The binder covers a small patch near the N-terminus of a KH domain-containing protein from a Candidatus Aenigmatarchaeota archaeon, made of a short loop and the helical turns on either side. All structures and binding effects here are predictions from computer-built interfaces, not measurements.

The target: MQTPICEVCLKSKILCNACQAKLNERTTTKDEIEIARYIYKLSEKMKSIKDVKIVKIINSNVLIIVTGRGDAAKLVGRSGSVVKKIAKKFKKPIRILEKASTFKDFVEELIFPTSVNGINTLYRNNEEILRIRIPAVQKNHLLIKPENFSEIISSFFNKKAELVFEL

The starting design, a 75-residue minibinder: NPGETPEERELRLKKEEAKEKLEAAFEINLSKILAMGGTALGNRLETALRSAAMDLFRKIDGAKNVAELERVLNQ

On the target, Val8, Cys9 and Lys11 lie in helix, Ser12 through Cys16 form the loop, and Asn17 and Gln20 are helical again. The binder meets this patch with its first two helices. Each step mutates the incumbent, the best design so far, and is compared with it.

Do E23L and F26S, both in binder helix 1, favour or disfavour binding? They are predicted to disfavour it. Glu23 hydrogen-bonds to the backbone of target Lys13 and lies against Lys13 and Ile14, while Phe26 covers Ile14. The variant has no reliable docked position. Leucine cannot make that side-chain hydrogen bond, and serine offers Ile14 little nonpolar surface, so either could be responsible.

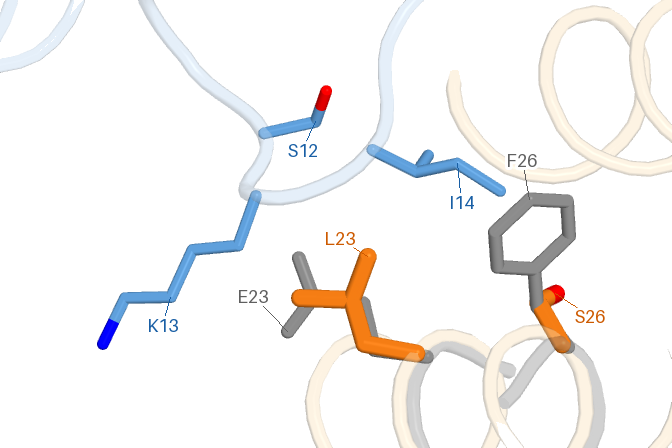
E23L and F26S beside target Ser12, Lys13 and Ile14, with old side chains gray, new ones orange and target residues blue. In every panel, a dashed line is a polar contact in that particular model; some don't hold up in repeat predictions, and the text doesn't count them.

Do S51K and M54A, in helix 2, impair binding? Yes, predicted binding suffers. Ser51 hydrogen-bonds to target Asn17, and Met54 nestles among target Val8, Ile14 and Cys16. The variant cannot be placed with confidence. Lysine may be too long for the serine's role, and alanine probably leaves a hydrophobic gap.

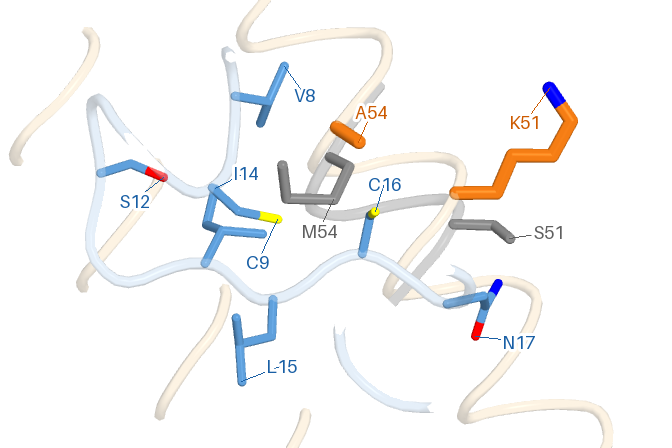
S51K and M54A near target Val8, Ile14, Cys16 and Asn17.

Does the E23Q, D61S variant retain, exceed or fall short of the incumbent's binding? It is predicted to fall short. Asp61, in helix 2, forms a salt bridge with target Lys11, and Glu23 sits against target Lys13. Neutralizing both plausibly weakens the attraction to these lysines, and the modelled complex becomes uncertain.

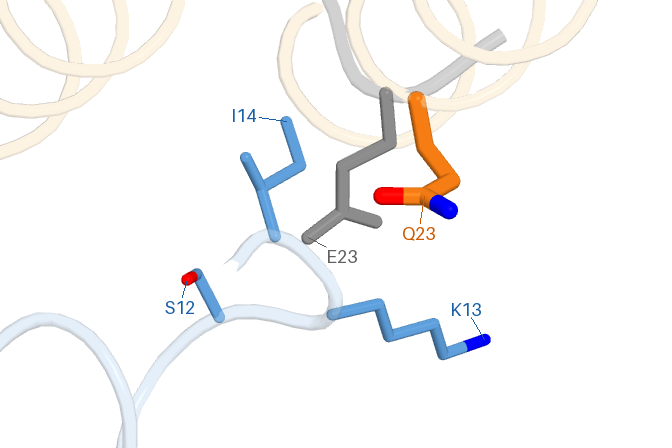
E23Q beside target Ser12, Lys13 and Ile14.

Is binding up, down or flat after E23D and F26Y? Down, by prediction, with no dependable binding mode. The changes are conservative, but the shorter aspartate may not reach the backbone of target Lys13, and tyrosine brings a polar hydroxyl near target Ile14.

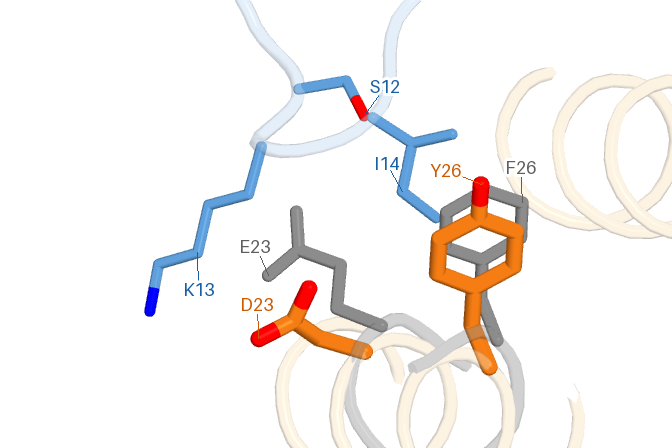
E23D and F26Y next to target Ser12, Lys13 and Ile14.

Does the K14R, K19V variant bind more tightly than the incumbent? Yes, it is predicted to bind far more tightly, and it becomes the incumbent. Neither helix 1 position holds a steady contact with the target before or after, so the contacts do not explain the gain. Later models show Val19 just brushing target Ser12.

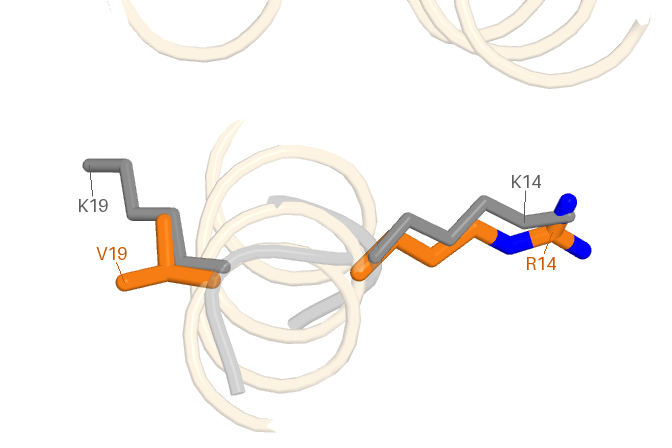
K14R and K19V, with no target residue near enough to draw.

Do L22R and T47D favour or disfavour binding? They strongly disfavour it in the model, and no convincing complex emerges. Leu22, in helix 1, now rests on target Ile14, a poor partner for a charged arginine. Thr47, in helix 2, hydrogen-bonds to target Asn17 through its own backbone. Aspartate could keep that bond in principle, although its charge may be unwelcome there.

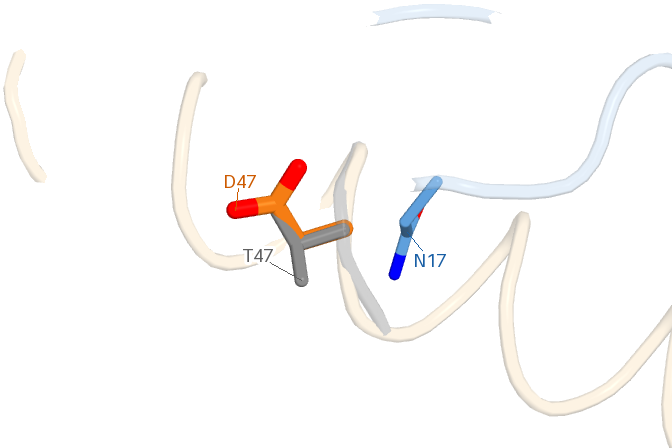
T47D beside target Asn17.

Do E23Q and F26V impair binding? Yes, computed binding is weaker. Gln23 still lies against target Lys13 and Ile14 but loses the hydrogen bond to the Lys13 backbone. Val26 still touches Ile14, and binder Thr47 gains packing against target Asn17. The lost bond and the smaller side chain over Ile14 are both plausible costs.

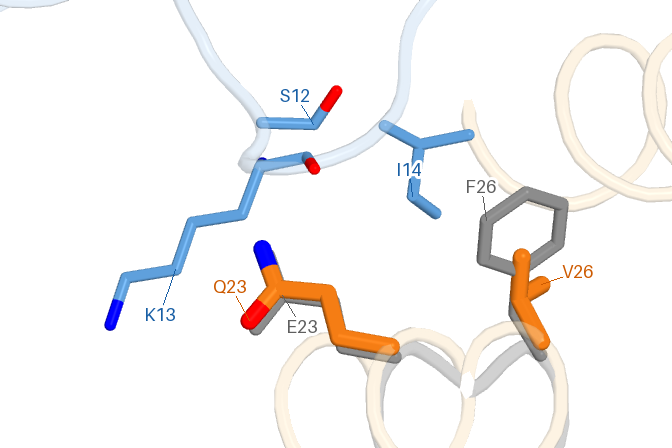
E23Q and F26V facing target Ser12, Lys13 and Ile14.

Does the F26I, R58K variant retain, exceed or fall short of the incumbent's binding? It falls short in the prediction. In helix 2, Lys58 packs against target Val8, which Arg58 only grazes, and Thr47 again settles against target Asn17. Ile26, however, loses the steady hold that phenylalanine has on target Ile14, which may outweigh those additions.

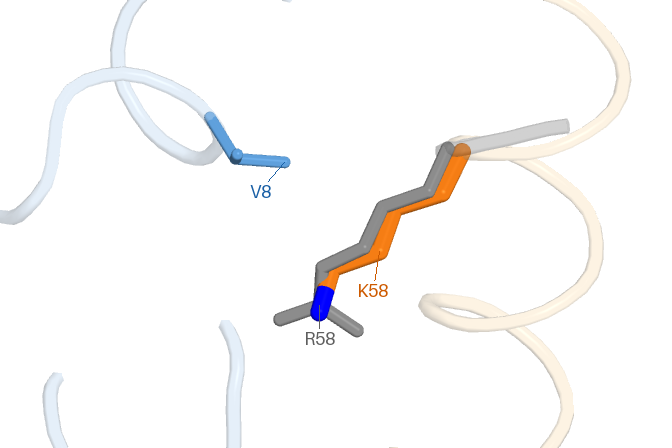
R58K next to target Val8.

Is binding up, down or flat after L56Y and V72I? Predicted binding is up, and both mutations are carried forward. Position 56 in helix 2 and position 72 in helix 3 make no lasting target contact in either form. An effect on the binder's own fold is possible, but the interface offers no explanation.

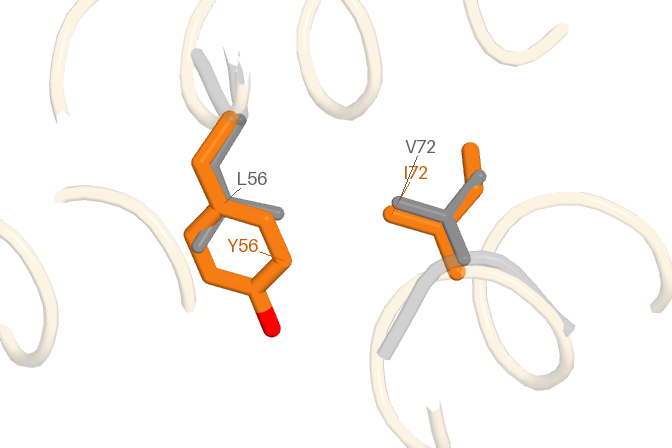
L56Y and V72I, with no target residue in drawing range.

Does the R50D, A53R variant bind more tightly? No, it is expected to bind far more weakly, and its placement is uncertain. Arg50, in helix 2, hydrogen-bonds to target Gln20 and the backbone of target Leu15, and packs along Asn17 and Gln20. Aspartate lacks arginine's reach and hydrogen-bond donors. Nearby Ala53 fits against target Ile14, where arginine probably has too little room.

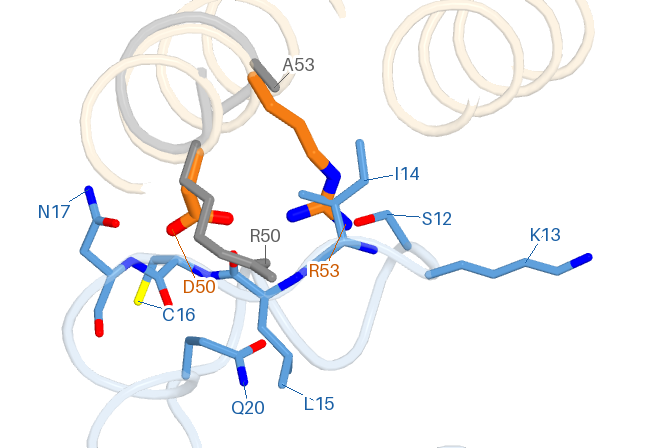
R50D and A53R, overlaid on the earlier design's pose, near target Ile14, Leu15, Asn17 and Gln20.

Do F26W and R50Q favour or disfavour binding? They are predicted to disfavour it heavily. Trp26 touches target Lys13 as well as Ile14, and binder Glu27 gains a salt bridge to Lys13. Gln50, though, only skims target Leu15, Asn17 and Gln20, without arginine's hydrogen bonds. That loss seems the likelier cause, though tryptophan is not tested alone.

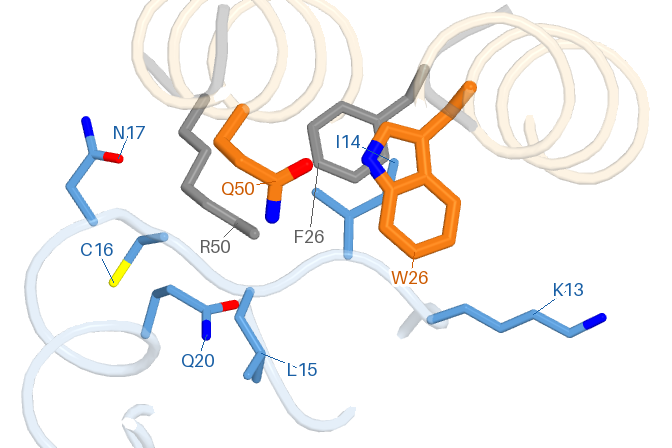
F26W and R50Q along the target stretch from Lys13 to Asn17, and Gln20.

Do R50E and D61Y impair binding? Yes, severely in the model, which finds no trustworthy arrangement. Glutamate cannot donate the hydrogen bonds that Arg50 makes to target Leu15 and Gln20, and tyrosine cannot replace the salt bridge from Asp61 to target Lys11. Polar anchors at both ends of the patch are presumably lost together.

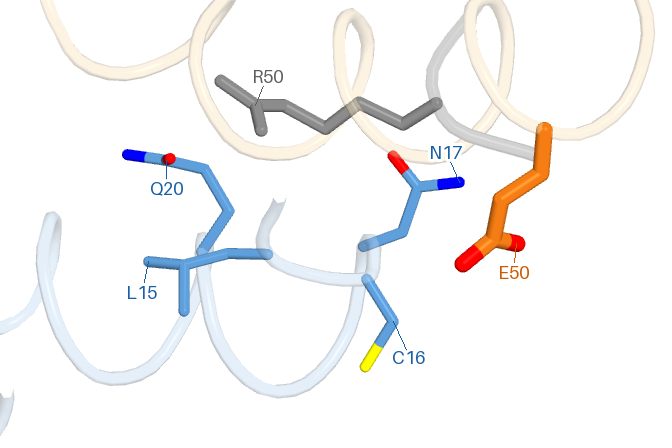
R50E, overlaid on the earlier design's pose, beside target Leu15, Cys16, Asn17 and Gln20.

Does the V19I, E23R variant retain, exceed or fall short of the incumbent's binding? It is computed to fall far short. Ile19 brushes target Ser12 just as valine does. Arg23 still touches target Lys13 but gives up the backbone hydrogen bond and the Ile14 contact, while binder Met54 loses a contact it has acquired with target Leu15. A positive charge in place of glutamate, beside a lysine, is the likelier problem.

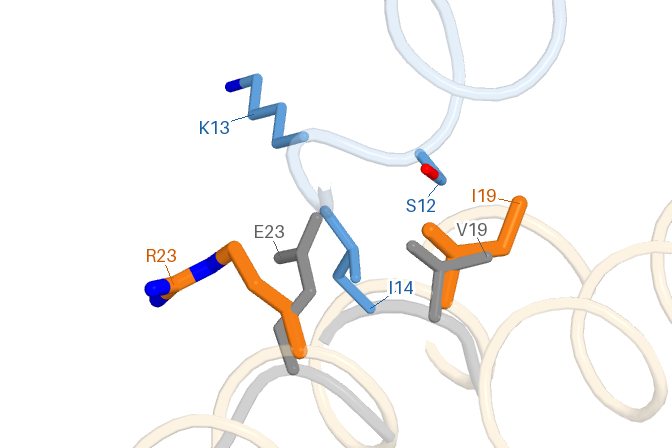
V19I and E23R near target Ser12, Lys13 and Ile14.

Is binding up, down or flat after K21I and M54A? Sharply down in the prediction, with no well-defined complex. Lys21, in helix 1, has no regular target contact, whereas Met54 spans target Val8, Ile14, Leu15 and Cys16. Both variants carrying Ala54 fare worse, which suggests that this hydrophobic spot needs filling.

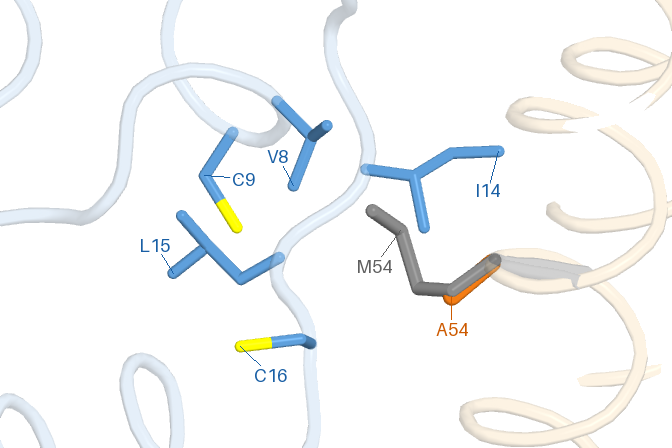
M54A, overlaid on the earlier design's pose, among target Val8, Cys9, Ile14, Leu15 and Cys16.

Does the I28A, I72V variant bind more tightly? Yes, modelled binding is tighter, making this the incumbent. Position 28, in helix 1, shrinks, and position 72 returns to its original valine. Neither engages the target steadily before or after, so the contacts leave this gain unexplained.

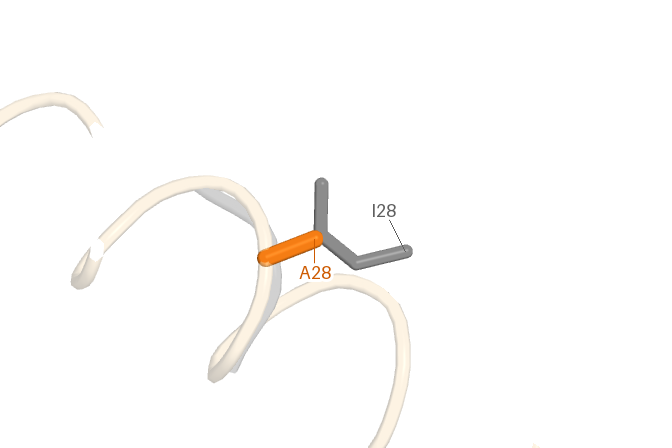
I28A, with no target residue close enough to show.

Do R50N and A53V favour or disfavour binding? They are expected to disfavour it greatly, and the docking is unreliable. Asparagine can donate hydrogen bonds but is probably too short to link target Leu15 and Gln20 as Arg50 does. Branched valine may also crowd target Ile14 where alanine fits.

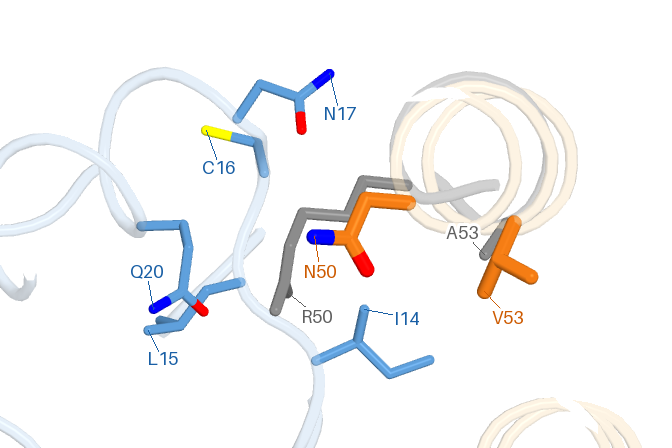
R50N and A53V facing target Ile14, Leu15, Asn17 and Gln20.

Do E23Y and M54K impair binding? Yes, predicted binding drops steeply, with no credible placement on the target. Tyrosine removes the carboxylate that bonds to the backbone of target Lys13. Lysine is about as long as methionine but would bring a charge among target Val8, Ile14, Leu15 and Cys16. Either could be damaging.

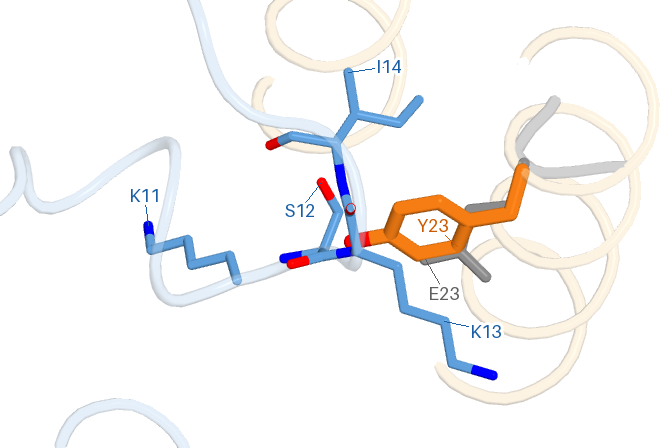
E23Y, overlaid on the earlier design's pose, near target Lys11, Ser12, Lys13 and Ile14.

Does the L13E, Y56L variant retain, exceed or fall short of the incumbent's binding? It is predicted to retain it, and the incumbent stays. Neither binder position 13, in helix 1, nor position 56 has a persistent target contact in either version. The neutral result hints that Tyr56 is dispensable, although the mutations could offset each other.

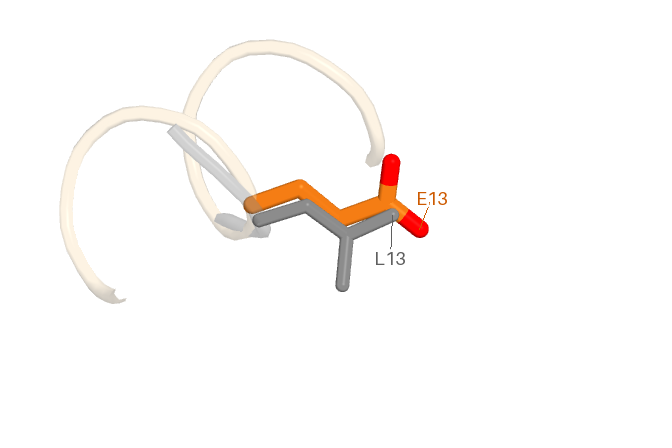
L13E, with no target residue near enough to appear.

The best design overall carries K14R, K19V, I28A and L56Y. It has a confidently modelled interface and is predicted to bind far better than the start.

Its sequence: NPGETPEERELRLRKEEAVEKLEAAFEANLSKILAMGGTALGNRLETALRSAAMDYFRKIDGAKNVAELERVLNQ

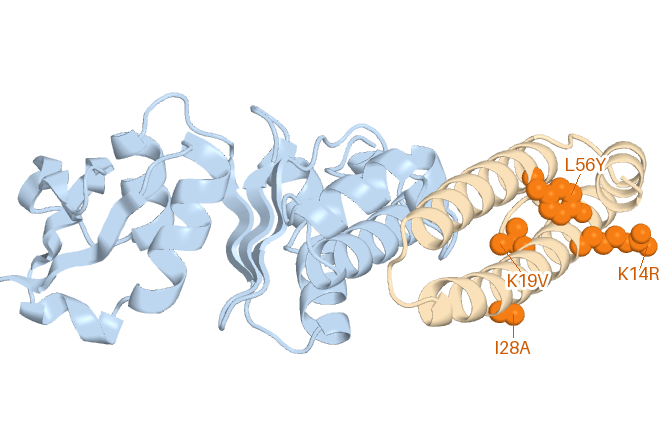
The final complex, with the target pale blue, the binder pale orange and side chains that differ from the start as orange spheres.

The predictions favour a hydrophobic centre with polar contacts around it. Binder Leu22, Phe26, a small Ala53 and a long, nonpolar Met54 surround target Ile14. Met54 also reaches Val8, Leu15 and Cys16, and Phe57 covers Val8, Lys11 and Ser12. At the edges, the models prefer glutamate at 23 for the target's Lys13 backbone, aspartate at 61 for Lys11, and arginine at 50 for the Leu15 backbone and Gln20, with Thr47 and Ser51 holding Asn17.

They argue against shortening or reversing the charge of Arg50, removing the acids beside the target's lysines, shrinking Met54, and putting charge or extra bulk against Ile14. Because the mutations come in pairs, each preference is an inference. Every predicted gain comes from positions without steady target contacts, so the models favour preserving the interface side chains and varying the scaffold around them.